User: An asparagine on one of the target's helices touches both CDR1 and CDR2 of a starting nanobody. The target is an HPt domain-containing protein from Eubacteriales.

Target sequence: MVDFHKLRELGFDSENAKERFLGSEEFYFSCMKIYIRANDIAKLTELCRACDWENALECVHTMKGSTGNLALYGLYSHYSAMTDLFRSGEPLKAASLLPEAQEMEEKMRSAAGFYSAPEDV

Starting nanobody: QVQLQESGGGLVQPGGSLRLSCAASGLTDNIIQESWYRQAPGKERELVATTIRFLGATQYADSVKGRFTISRDNAKNTVSLQMNSLKPEDTAVYYCNLRVYRGPKSYQYWGQGTQVTVSS

The predicted pose of the binder on its target:
Amino acid sequence: MVDFHKLRELGFDSENAKERFLGSEEFYFSCMKIYIRANDIAKLTELCRACDWENALECVHTMKGSTGNLALYGLYSHYSAMTDLFRSGEPLKAASLLPEAQEMEEKMRSAAGFYSAPEDV
Amino acid sequence: QVQLQESGGGLVQPGGSLRLSCAASGLTDNIIQESWYRQAPGKERELVATTIRFLGATQYADSVKGRFTISRDNAKNTVSLQMNSLKPEDTAVYYCNLRVYRGPKSYQYWGQGTQVTVSS
Repeated sequence: MVDFHKLRELGFDSENAKERFLGSEEFYFSCMKIYIRANDIAKLTELCRACDWENALECVHTMKGSTGNLALYGLYSHYSAMTDLFRSGEPLKAASLLPEAQEMEEKMRSAAGFYSAPEDV
Repeated sequence: QVQLQESGGGLVQPGGSLRLSCAASGLTDNIIQESWYRQAPGKERELVATTIRFLGATQYADSVKGRFTISRDNAKNTVSLQMNSLKPEDTAVYYCNLRVYRGPKSYQYWGQGTQVTVSS
């Protein structure tokens, strides 16, 4: 079950999402589960720590597309900014945006009723 | 600007197969959803199949589940509809639809349509 009230704090656009997901909350939730289970925020975090900027760009660009599809415009805007910074050759500035992204990702997971495993750091 | 080029329509016998293709050019990074719709004479346009880009989720109309498969080729910017076990009630003009994201708004682009006719 998705807490759409909490999602609105992340810039969730219910009218846009309803149109794209055929009015189906079940379809929306299945798409959100795919994104959460991919756990791209953890992957992005590891890639940035390893200074693997080429793969970090690819990862965050995918996250931009996924969050845009989920109508989570706070996350989308954030990952769009990270994508632009990576592309302009400013990877350290892009990586500096990670802490806020991580907070928003945890809020999204809470809204979906989905928890990271206790061992995920 | 998105330009759409559809192909693959035609006349086929019941039980036959056709593959529709829709090639898109222009705004490749901004496509967020690809869909096929159809419209039979005297009926409203209906969604047949859709795929949500980056997430890989698909949805089909109940009338085509198990018979039709939507797919895409990222390298060619092509979305396809494989239509198997065709029935006379599948006869319609089929339209490619791309949804493109531009900030908080999305926009739809439609192909010209391709006729599929299933008759004995």

What holds them together?

Reply: The structures and all outcomes for binding are computational predictions, not experimental measurements. Numbering runs sequentially along each chain, with no antibody scheme. That asparagine is the target's Asn69. The binder's Ile32 and Ile52 lie against it, and the backbone of Arg53 hydrogen-bonds to it. Elsewhere, CDR3 meets the target's Glu19, Arg20, Tyr73 and Tyr76.

User: The first step swaps the binder's Ile32Pro in CDR1, with Leu55Glu and Thr58Asp in CDR2. What happens?

Reply: It ranks lower than the start, with no reliable placement on the target. Ile32 originally rests on the target's Arg20 and Asn69, Leu55 on Tyr35, Ser66 and Leu70, and Thr58 grazes Phe27. A charge in Leu55's largely nonpolar niche may be costly, but any of the swaps could contribute.

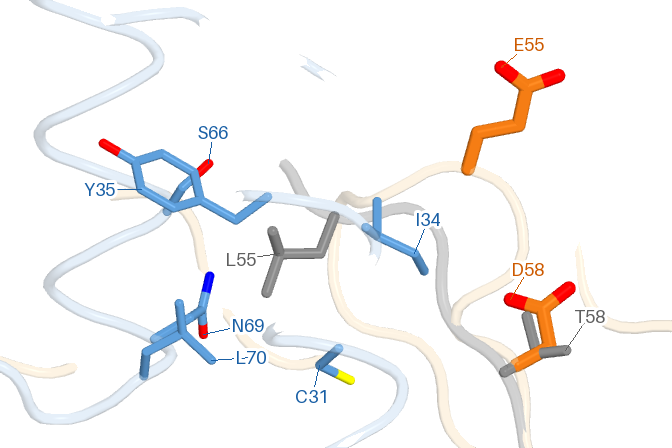
Leu55Glu and Thr58Asp overlaid on the earlier pose near the target's Tyr35, Ser66 and Leu70, with old side chains gray, new ones orange and target residues blue. Here and below, any dashes link polar atoms that lie close in one sampled model; the description keeps to bonds found in a majority of the models.

User: What about Leu55Val with Ser106Thr in CDR3?

Reply: The pair is predicted to destabilize the complex, and its pose is uncertain. Valine may be too short to reach the target's Tyr35 and Leu70 as leucine does. Ser106 only brushes the target's Asn16, though its swap cannot be ruled out.

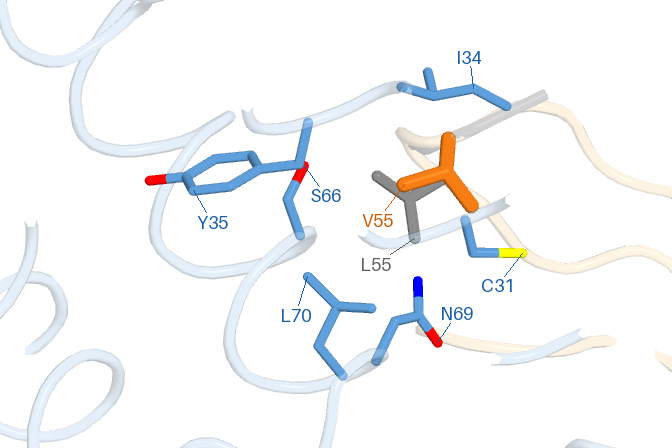
Leu55Val beside the target's Tyr35, Ser66 and Leu70.

User: And Arg99Asp alone, in CDR3?

Reply: This ranks lower, without a dependable binding model. The binder's Arg99 forms a salt bridge with the target's Glu19 and leans on Arg20. Aspartate is shorter and shares Glu19's charge, so it probably trades attraction for repulsion.

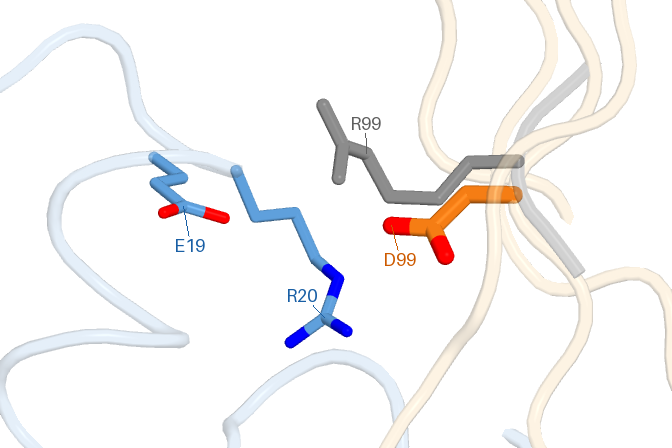
Arg99Asp with the target's Glu19 and Arg20.

User: How does Gln59Ile in CDR2 fare with Pro104Tyr in CDR3?

Reply: It falls below the start in the ranking. Gln59 lies against the target's Phe27, while Pro104 skims Asp13, Asn16 and Tyr73. The variant's position is unresolved, and the old contacts do not explain the loss.

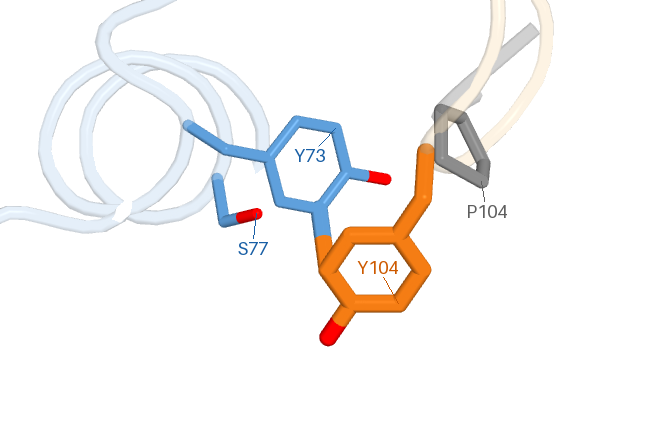
Pro104Tyr near the target's Tyr73 and Ser77.

User: What does Leu55Phe do by itself?

Reply: It is predicted to destabilize the complex, leaving the docking uncertain. Phenylalanine is hydrophobic like leucine, so shape is the likely problem: a rigid ring may not fit among the target's Tyr35, Ser66 and Leu70.

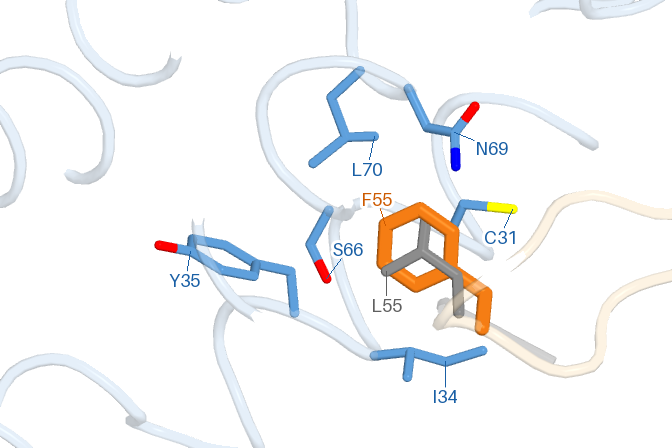
Leu55Phe among the target's Cys31, Tyr35, Ser66 and Leu70.

User: Suppose Phe54Arg and Leu55Tyr in CDR2 come with Tyr101Arg in CDR3.

Reply: That combination ranks lower and finds no trustworthy pose. It removes the rings that sit on the target's Gly65 and on Tyr73 and Tyr76, and puts a ring in Leu55's niche. The blame cannot be divided.

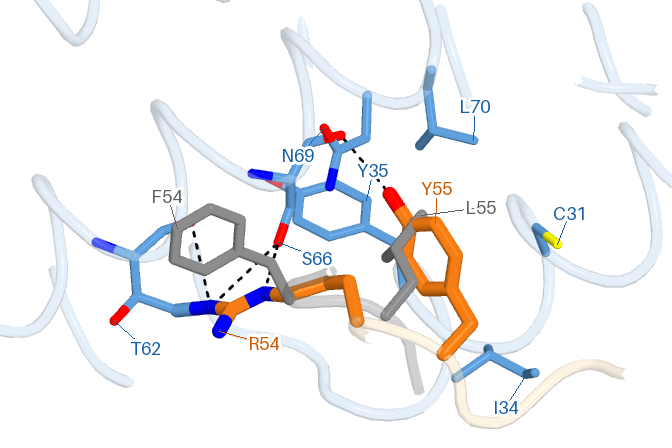
Leu55Tyr and Phe54Arg near the target's Tyr35, Thr62, Ser66 and Asn69.

User: And Phe54Trp with Leu55Ile?

Reply: The prediction is a less stable complex of uncertain geometry, so the start remains the best design so far. Tryptophan adds bulk over the target's Gly65, and isoleucine branches closer to the backbone than leucine. Either might spoil the fit against that helix.

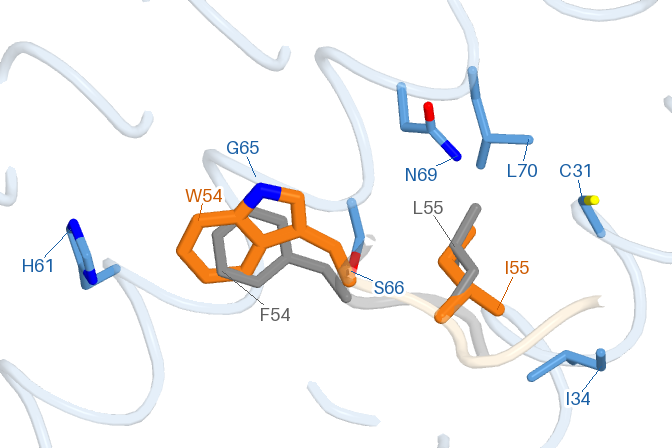
Leu55Ile and Phe54Trp beside the target's His61, Gly65, Ser66 and Leu70.

User: What comes of Ile52Leu in CDR2?

Reply: It ranks higher and becomes the best design so far. The side chain keeps the target's Phe21 and Asn69 and exchanges Phe27 for Cys31. The binder's Leu55 now also lies against Asn69, while Ile32's packing and Arg53's backbone hydrogen bond there are lost. Moving the branch point seems to let the loop settle differently while keeping this spot hydrophobic.

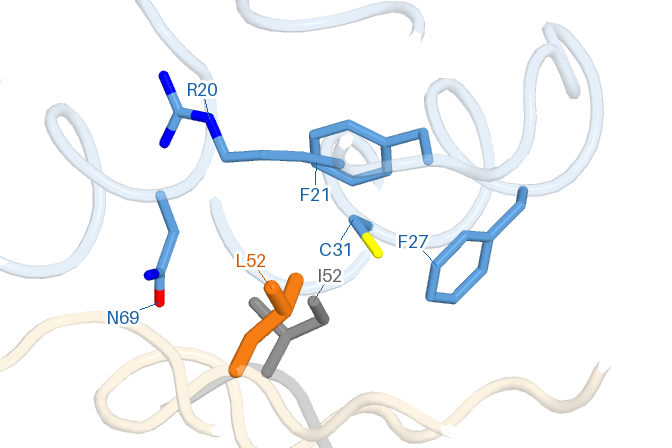
Ile52Leu with the target's Phe21, Phe27, Cys31 and Asn69.

User: Building on that, what about Leu52Lys with Gly103Ala in CDR3?

Reply: A large destabilization is predicted, with no clear docking. Lysine would bring a charge to where Leu52 meets the target's Phe21 and Cys31, a plausible cause. Gly103 only grazes the target's Tyr76, but alanine could also restrict the loop.

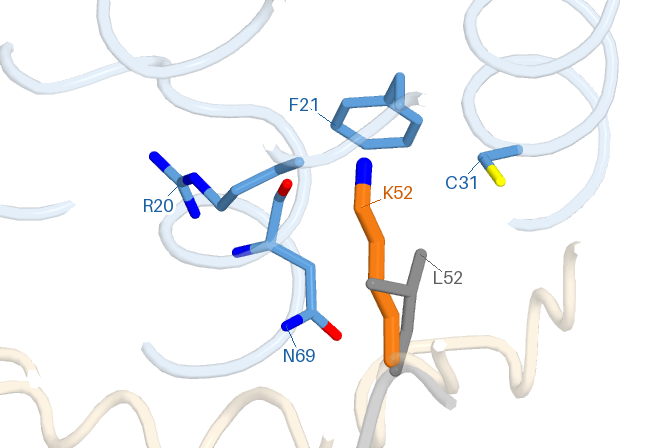
Leu52Lys overlaid on the earlier pose, near the target's Phe21, Cys31 and Asn69.

User: How about Phe54Tyr with Leu55Phe?

Reply: This ranks far lower, and its placement is unreliable. In the best design so far, Phe54 covers the target's His61, Thr62, Gly65 and Ser66, while Leu55 nestles among Cys31, Tyr35, Ser66, Asn69 and Leu70. Both backbones hydrogen-bond to Asn69. Leu55Phe already ranks lower alone, so the tyrosine need not be responsible.

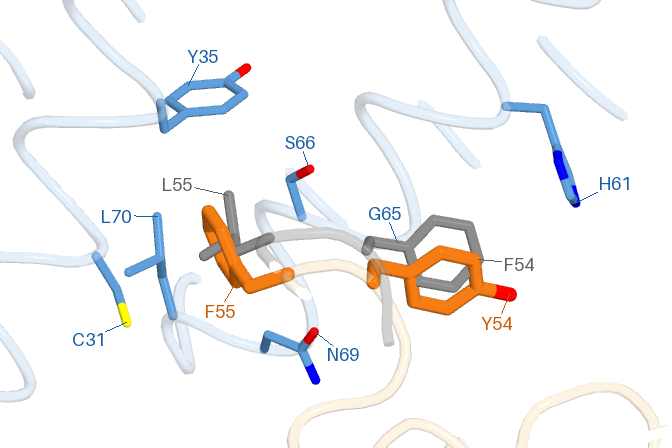
Leu55Phe and Phe54Tyr against the target's Tyr35, His61, Gly65 and Asn69.

User: What is the effect of Thr58Arg, Tyr101Asn and Pro104Lys together?

Reply: The ranking is essentially unchanged, and the swaps are not kept. Binder position 58 still just brushes the target's Phe27. Asn101 loses tyrosine's packing and hydrogen bond to the target's Gly68, but keeps Tyr76 and hydrogen-bonds to Tyr73. Lys104 skims Tyr73 and Ser77, where proline rests on Tyr73. These positions appear tolerant, though gains and losses could cancel.

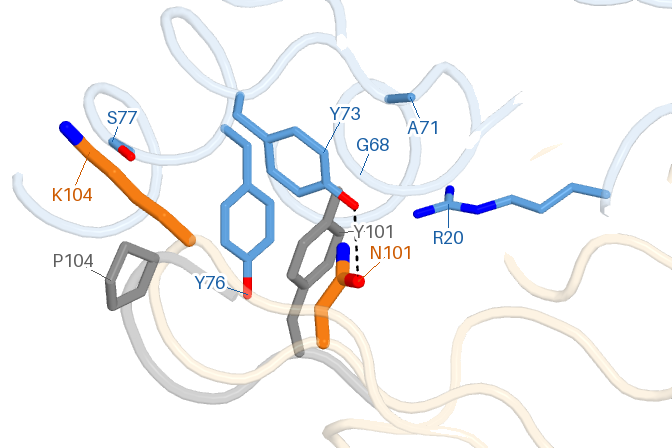
Tyr101Asn and Pro104Lys near the target's Gly68, Tyr73, Tyr76 and Ser77.

User: And Leu55Arg alone?

Reply: It is predicted to destabilize the complex greatly, and no credible pose emerges. A long, charged side chain probably suits neither the size nor the chemistry of the niche formed by the target's Cys31, Tyr35 and Leu70.

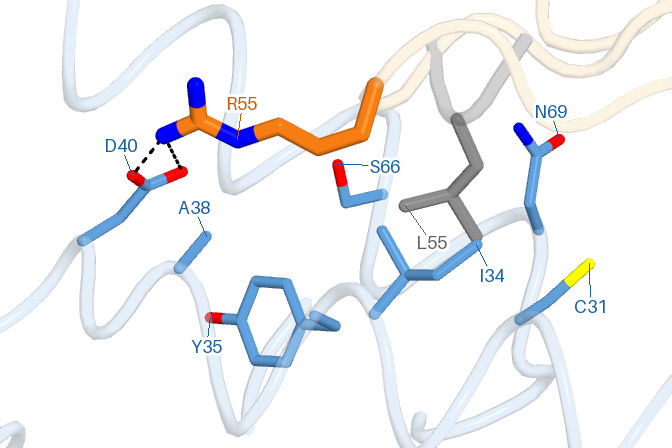
Leu55Arg near the target's Cys31, Tyr35, Asp40 and Asn69.

User: What does Pro104Gly do?

Reply: It ranks about level with the best design so far and is not carried forward. Glycine gives up proline's contact with the target's Tyr73 and makes no lasting one of its own, which suggests that contact is worth little.

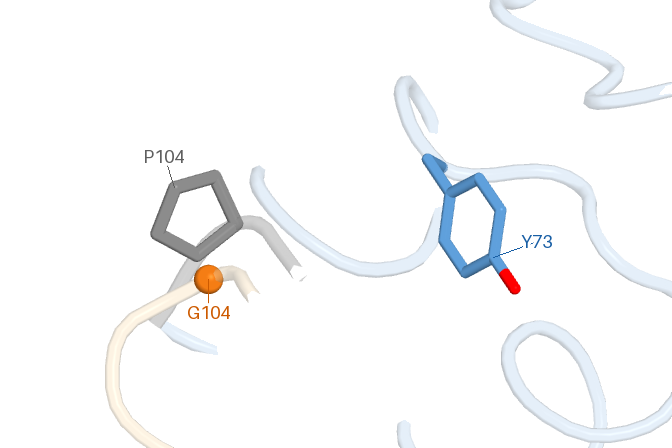
Pro104Gly beside the target's Tyr73.

User: What about Ile31Val in CDR1 with Ser106Val?

Reply: The pair ranks far higher and becomes the best design so far. Binder position 31 has no persistent target contact before or after. Val106 grazes the target's Arg20 as well as the Asn16 that serine brushes. Such light contacts do not explain so large a gain, and neither swap is tested alone.

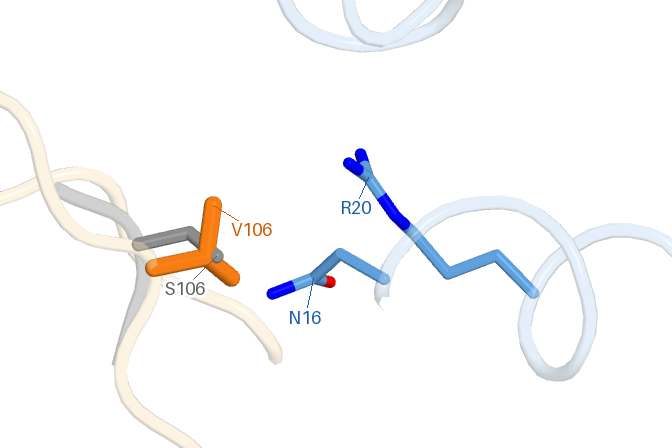
Ser106Val near the target's Asn16 and Arg20.

User: And Arg53Ser and Phe54Ser in CDR2, with Lys105Arg in CDR3?

Reply: Together they are predicted to stabilize the complex greatly, and all are kept. Ser54 loses phenylalanine's contact with the target's His61 but retains Gly65, Ser66 and the backbone hydrogen bond to Asn69. Position 53 still only brushes Asn69, and 105 stays clear of the target.

Elsewhere, the binder's Asp29 gains a salt bridge and a backbone hydrogen bond with the target's Lys64. The binder's Ile32 now meets Gly68, which Tyr101 stops packing against, and Leu52 leaves Cys31. Smaller CDR2 side chains may let CDR1 approach the helix, but no single swap can be credited.

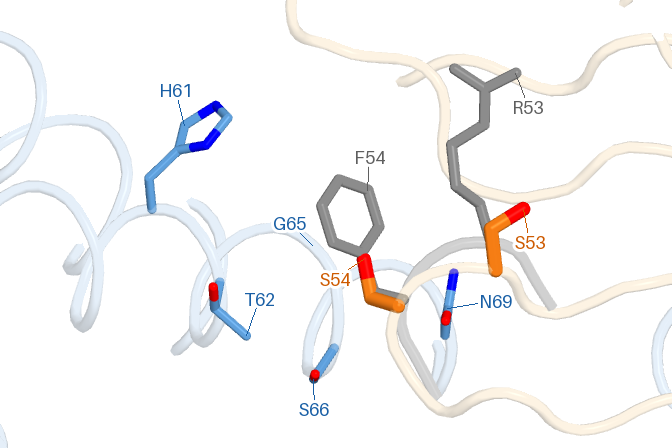
Phe54Ser and Arg53Ser along the target's His61, Gly65, Ser66 and Asn69.

User: Which design is best overall?

Reply: The one carrying Ile31Val, Ile52Leu, Arg53Ser, Phe54Ser, Lys105Arg and Ser106Val. It ranks far higher than the start, and its interface is predicted with confidence.

Final nanobody: QVQLQESGGGLVQPGGSLRLSCAASGLTDNVIQESWYRQAPGKERELVATTLSSLGATQYADSVKGRFTISRDNAKNTVSLQMNSLKPEDTAVYYCNLRVYRGPRVYQYWGQGTQVTVSS

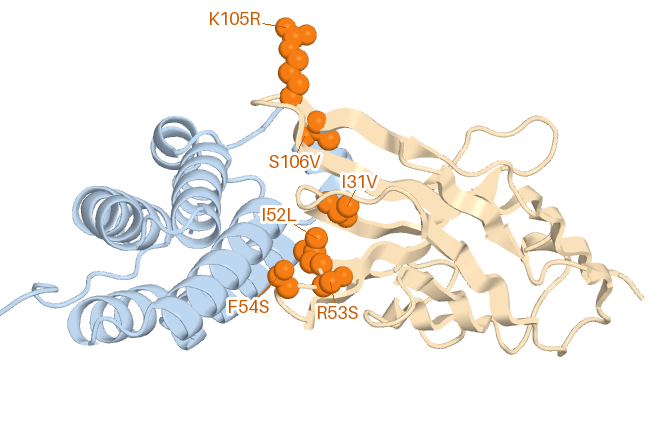
The whole final complex, with the target pale blue, the binder pale orange and side chains that differ from the start as orange spheres.

User: So what does this target want from a binder?

Reply: The predictions favor a CDR2 fitted around the target's Asn69, which hydrogen-bonds to the backbone of binder residues 54 and 55, as well as 32 in CDR1. They favor leucine at 52, against the target's Phe21 and Phe27, and leucine at 55, among Cys31, Ile34, Tyr35 and Leu70. Every variant replacing Leu55 ranks lower, though only phenylalanine and arginine are tested alone. Serines at 53 and 54 and valines at 31 and 106 are favored within their combinations.

Around that core, the models favor complementary charges: the binder's Arg99 opposite the target's Glu19, and Asp29, itself never swapped, opposite Lys64 and Arg87. Binder position 104 looks permissive, and 58 and 101 may be too. The predictions argue against an acid at 99, a ring or charge at 55, and probably a charge at 52.